Designing a minibinder against TabA

The site on TabA, a toxin-antitoxin biofilm protein from Cardiobacterium, poses a mixed chemical problem. Nonpolar side chains and exposed backbone lie among acidic and basic groups, so a binder has to cover greasy surface while repaying the polar atoms for the water it displaces.

Target sequence, possibly one domain of the protein: MNIDNLHHIDPRRYSARINTALDWLRAQDFSILAAGCYDIDSGMRAERFGLTTRPREEITPEVHCDHIDIQYLISGIEDIACRLDDGTIAPSGAYDPSRDVAFYPQTLDGESLLHLQAGDFAILYPGEIHRPGCGTGNIVDKIVIKIRFDTL

Starting binder, 72 residues: QNLPPGTSLYKVDAKDDDGVWHSLAGYLDEETGEVELEMEDPNYTLDDLSDEDIQRAKDLVRETAELLRAQQ

Folding the sequences together gives this model.
């Protein structure tokens, strides 16, 4: 997992697939782009949505097995609570392969916060437990890009 | 695929009467103000929420949409 700013990066940090996603973000006019789902290419899709941030305890932790997330803030302030999976934490439910998601208990110890502002993004790799949308009631407009991990 | 014209997407969380938190997608029709909800975890359906919980989630989607528009 890592964070960066979309408009002040060294593209040598990222694979070609990740740079494709970042280029797509830079090409958008967010005053015109509608909320919803976009197929960028085979194995890469984006979803634009709004949310109101909530206390960390109100957000169910999740993980992906087959995709990486690029979580980009168009506007607002958001924390993403992350927990390294060291093999000691059991999921609270079965893995759903159709959505590529599993959920974890509401109570996790040892979480780290990624603090994002408008123009920032986080990259979350398969196996990284996270709860996005953490905050004190901030209004967020964001894009999540999912990239098939086997295309990296 | 894009949503129907004039539809916006929101993500919200709702607690049911048993104290279980659920992640929901909210689809807001911008002209009518109507909200359709979808459970993100397929092990649950909207029947797992009371009518009051459903209405609160819809209200939260509308409130979020109003506040976002006010910031533009």

All structures and outcomes here are computed, and none has been checked by experiment. Each variant makes one substitution in the reference, the best design so far, and is compared with it. A substitution is carried forward only where stated.

1. What does E31→D do in a loop of the binder? Prediction: Binding is about the same. Neither acid keeps a steady contact with the target, so shortening the side chain while preserving its charge has little to disturb.

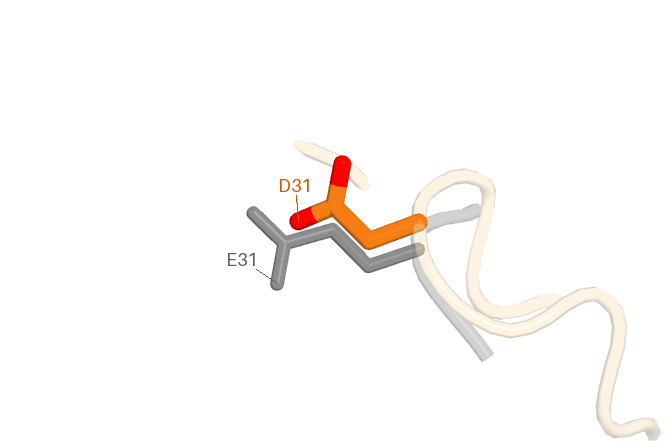
E31→D, with the old side chain gray and the new one orange; target residues, blue in these close-ups, are too distant to appear. Here and below, any dashes link polar atoms that lie close in one sampled model; the text counts only contacts that most of the models share.

2. How does K11→V fare in the binder's first strand? Prediction: It is a far poorer predicted binder. Valine retains lysine's contact with target F49 and its backbone hydrogen bond to target G50, but cannot form the salt bridge to target E47. That charge pair probably matters, and a new hydrogen bond from binder W21 to target Q106 does not make up for it.

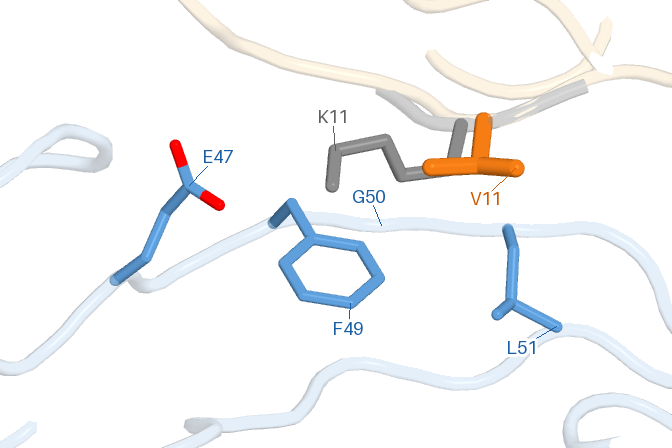
K11→V with target E47, F49, G50 and L51.

3. What follows from L9→E, in the same strand? Prediction: Predicted binding is much weaker. Like leucine, glutamate lies against target E47 and F49 and bonds to G50 through its backbone. It also brings a negative charge close to E47, so repulsion and the cost of burying an acid are likely causes.

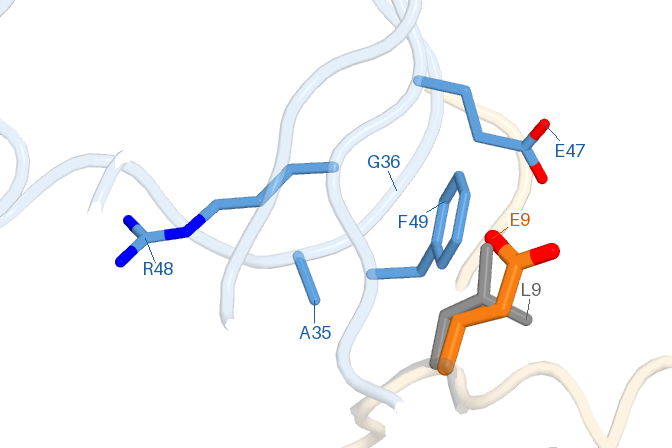
L9→E with target E47, R48 and F49, and nearby A35 and G36.

4. What is the effect of M39→L in the binder's third strand? Prediction: There is no appreciable change. Both residues hydrogen-bond to target R99 through the binder's backbone, an interaction that does not need methionine's side chain.

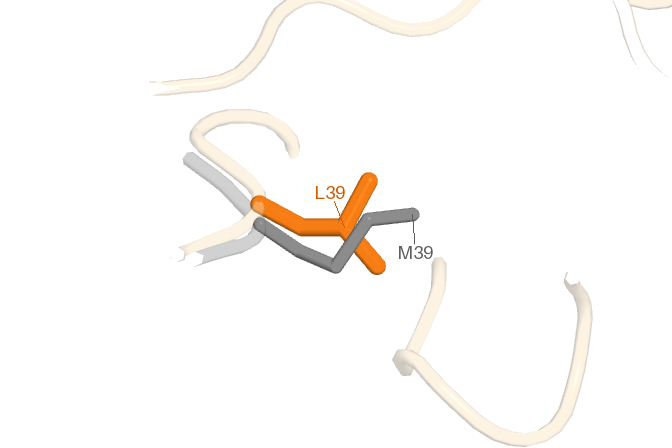
M39→L, with no target residue near enough to be drawn.

5. How does T7→V compare, back in the first strand? Prediction: Predicted binding stays roughly level. Threonine only grazes target A35, and the similarly sized valine has no lasting target contact. The hydroxyl seems to contribute little.

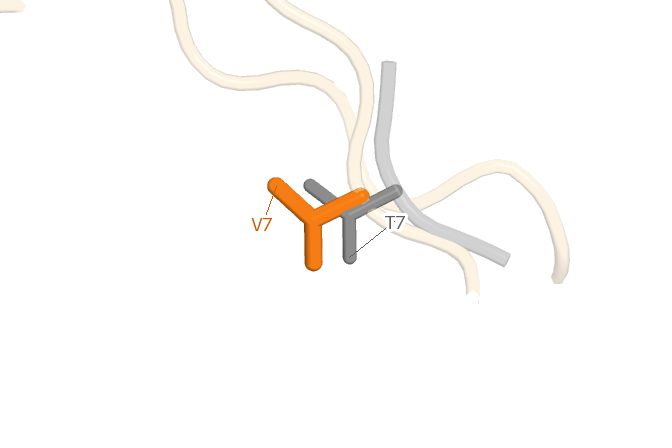
T7→V, with no target residue within drawing range.

6. What happens with L68→S in the binder's helix? Prediction: The substitution is predicted to diminish binding. Leucine rests against target I139, which the small, polar serine hardly reaches. Losing that nonpolar fit plausibly outweighs a new contact between binder L3 and target A35.

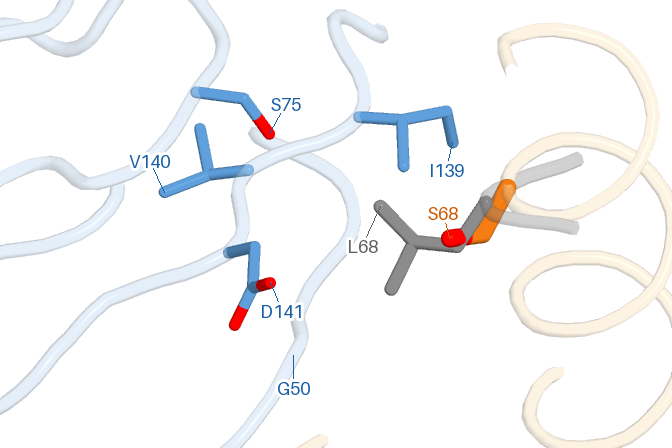
L68→S with target G50, S75, I139, V140 and D141.

7. What does M39→F do in the third strand? Prediction: It is a better predicted binder and becomes the reference. The contacts do not explain why. Phenylalanine has no steady target contact, the backbone bond to target R99 goes, and binder W21, D41 and P42 lose their packing with target Q106, F103 and D96, respectively. An effect on the binder's own fold is possible.

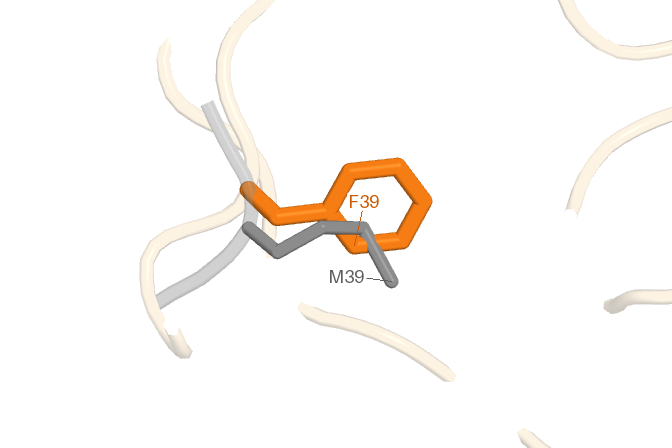
M39→F, with no target residue close enough to show.

8. How does L9→W fare in the first strand? Prediction: Predicted binding is far weaker. Tryptophan keeps leucine's contacts and extends to target G36 and C37, but binder K11 loses its salt bridge to target E47, and binder E40 comes near the like-charged target E62. Although binder D41 and P42 regain their packing, the bulky ring seems to upset the charge pairing.

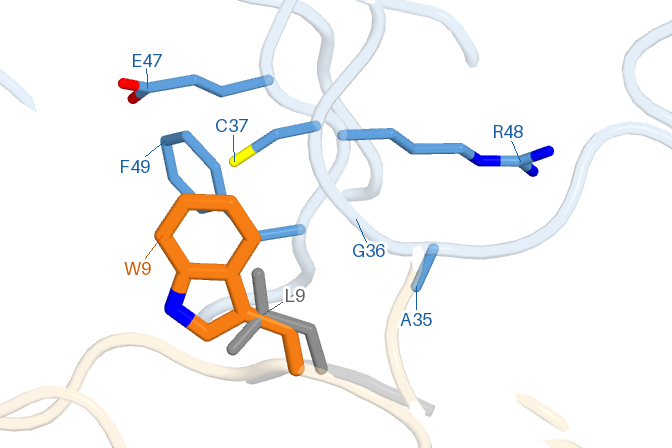
L9→W with target G36, C37, E47 and F49.

9. What comes of D41→N in the loop after the third strand? Prediction: The variant is a poorer predicted binder. Aspartate lightly brushes target R99, whereas asparagine settles against target F103. Removing a negative charge near the arginine may be the cost, although the aspartate forms no salt bridge with it.

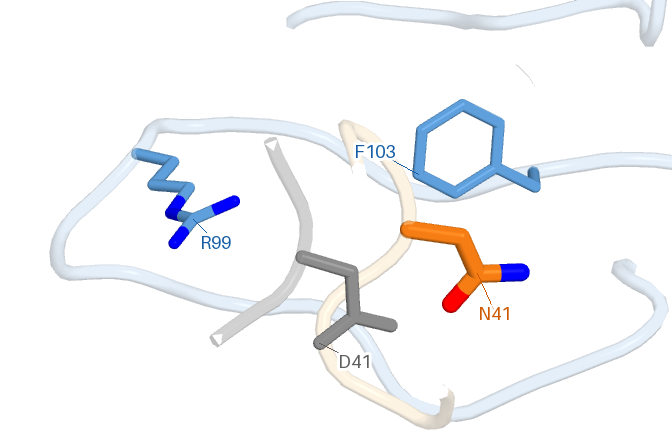
D41→N with target R99 and F103.

10. What is the effect of S23→K in the binder's second strand? Prediction: This is predicted to boost binding, and K23 joins F39 in the reference. Serine has no steady target contact, while lysine forms a salt bridge with target E62 and lies against F103. A long nonpolar stem with a charged tip seems well suited to an aromatic ring beside an acid. Binder W21 also regains contact with target Q106.

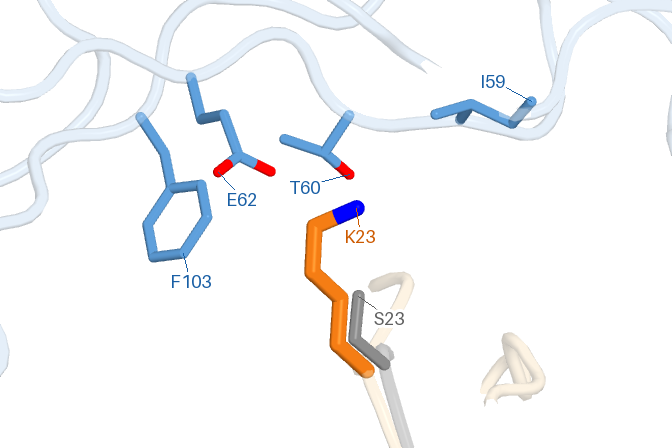
S23→K with target I59, T60, E62 and F103.

11. How does L60→E compare in the helix? Prediction: Binding is essentially unchanged, so L60 stays. Leucine only skims target T52. Glutamate forms a salt bridge with target R54, and binder Q1 gains a backbone bond to target C37. The new charge pair may only just repay the cost of shedding water.

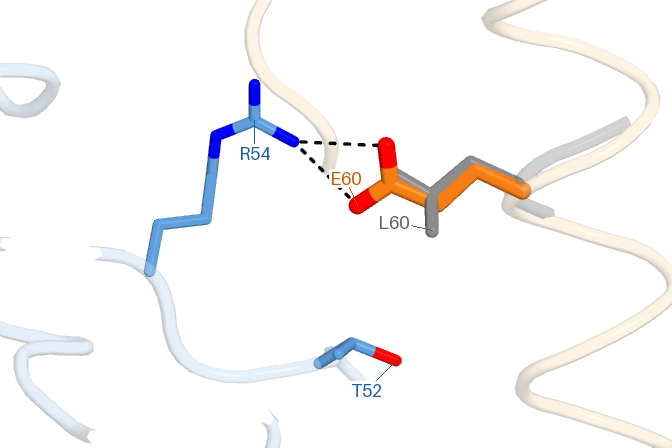
L60→E with target T52 and R54.

12. What happens with F39→M in the third strand, now that K23 is present? Prediction: Predicted binding is weaker. Neither residue has a steady target contact, so the interface again offers no explanation. The result agrees with the earlier preference for phenylalanine over methionine, and F39 stays.

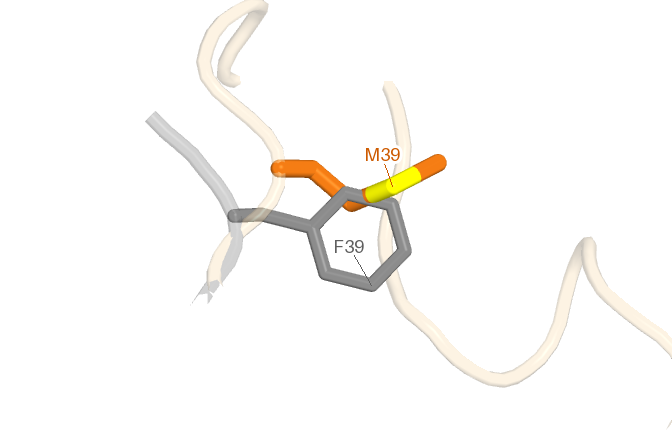
F39→M, with no target residue near enough to appear.

13. What follows from T64→F in the helix? Prediction: The substitution is predicted to diminish binding sharply. Threonine fits against target L51 and hydrogen-bonds to T52, while phenylalanine merely leans on T52. Binder W21 and K23 also lose their packing with target Q106 and F103, suggesting that the large ring shifts the binder as well as removing a polar partner.

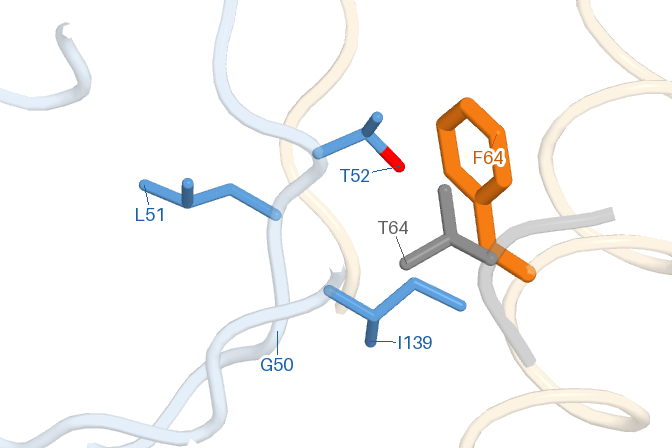
T64→F with target G50, L51, T52 and I139.

14. What does Q1→S do at the binder's N-terminus? Prediction: Predicted binding is stronger, and S1 enters the reference. Glutamine makes only glancing contact with target C37. Serine hydrogen-bonds to the backbone of target A35 and touches Y38, while binder N2 now nestles against target C37 and bonds to its backbone through both main chain and side chain. The smaller residue apparently lets the terminus lie closer.

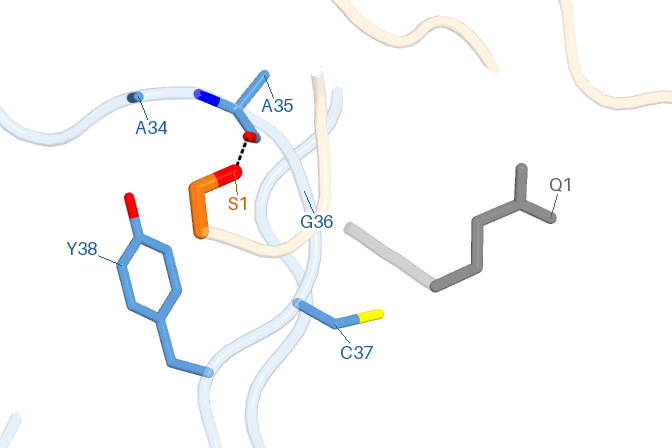
Q1→S, with the old binder laid onto the new pose, beside target A35, G36, C37 and Y38.

15. How does L68→I fare in the helix? Prediction: It is a poorer predicted binder. In this reference leucine contacts both I139 and D141 of the target, but isoleucine reaches only I139. The two residues are equal in size and similarly nonpolar, so the position of the branch is the likely difference.

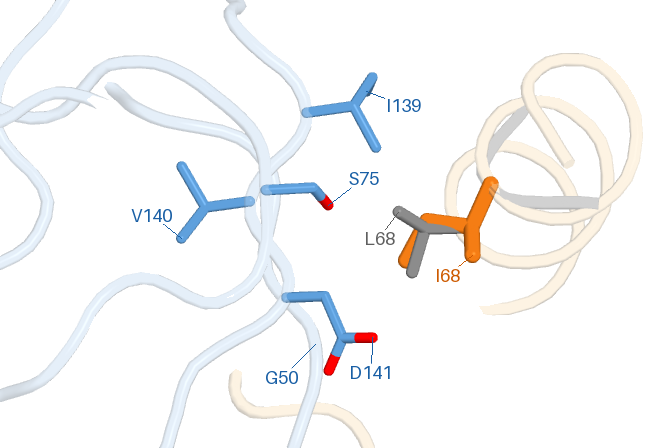
L68→I with target S75, I139, V140 and D141.

16. What comes of W21→K in the second strand? Prediction: Predicted binding is much weaker. Tryptophan spreads its ring against target E58 and Q106. With lysine, the binder cannot be placed reliably, so its new contacts are unknown. A broad, rigid surface seems to serve here better than a flexible positive charge, despite the nearby acid.

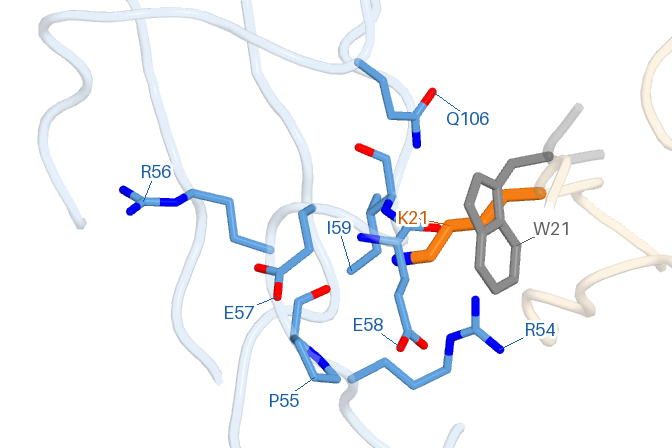
W21→K, with the variant laid onto the earlier design's pose, beside target R54, E57, E58, I59 and Q106.

17. What is the effect of N2→V in the N-terminal loop? Prediction: The change is predicted to diminish binding. Asparagine's hydrogen bonds and packing with target C37 give way to a valine contact with target Y38. Binder S1 picks up a backbone bond to C37 but loses target A35 and Y38. Without the side-chain amide, the terminus appears to slip into a less favorable alignment.

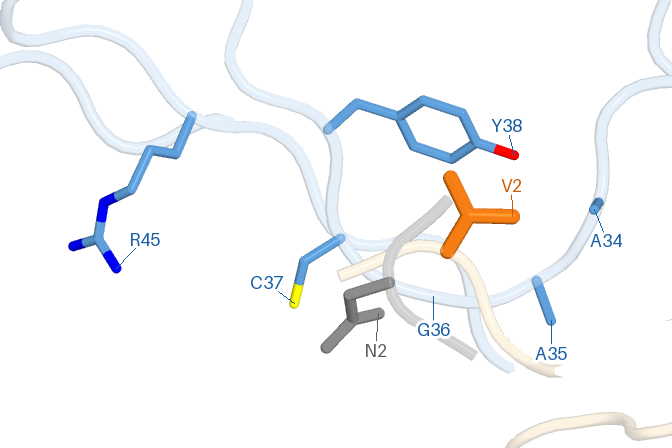
N2→V with target A35, G36, C37 and Y38.

18. How does L68→V compare in the helix? Prediction: The variant is a much poorer predicted binder. Valine keeps leucine's contact with target I139 but loses D141. Isoleucine does the same at less cost, so these contacts do not explain the size of the drop. Valine's shorter reach and modest helix-forming tendency may both contribute.

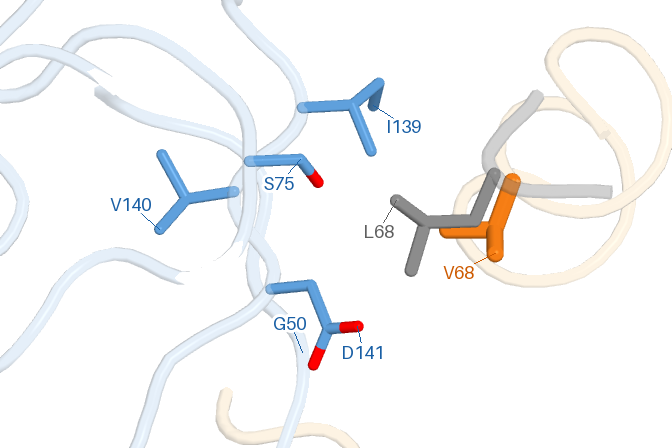
L68→V with target G50, S75, I139, V140 and D141.

The best design overall is variant 14, which combines M39→F, S23→K and Q1→S. It is a far better predicted binder than the starting design, and its interface is modelled with confidence.

Final binder: SNLPPGTSLYKVDAKDDDGVWHKLAGYLDEETGEVELEFEDPNYTLDDLSDEDIQRAKDLVRETAELLRAQQ

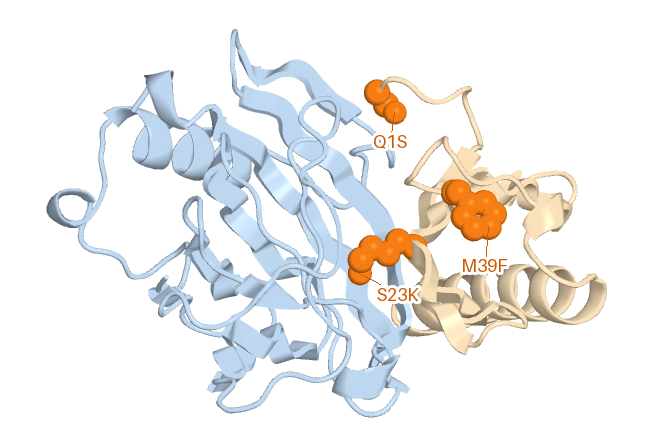
The final complex, with the target pale blue, the binder pale orange and the side chains that differ from the start as orange spheres.

What does this target want from a binder? The predictions favor a strand that pairs with the backbone of target G50, carrying a moderate nonpolar side chain, L9, against target F49 and a positive one, K11, opposite target E47. On the next strand they favor the broad ring of W21 against target E58 and Q106, and the long, basic K23 beside target E62 and F103.

In the binder's helix, they favor the small, hydrogen-bonding T64 at target L51 and T52, and leucine's particular shape at position 68, next to target I139 and D141. Binder L67 also contacts I139 but is untested. At the N-terminus, the small, polar S1 and N2 suit the exposed backbone of target A35 and C37. Binder D41 is preferred to asparagine near target R99, and F39 to methionine for reasons the contacts leave open.

The predictions argue against an acid at binder position 9, bulky rings at 9 or 64, valine at 2 or 11, lysine at 21, and serine, isoleucine or valine at 68. Extra contacts alone are no guarantee of stronger predicted binding, especially when they displace an existing charge pair.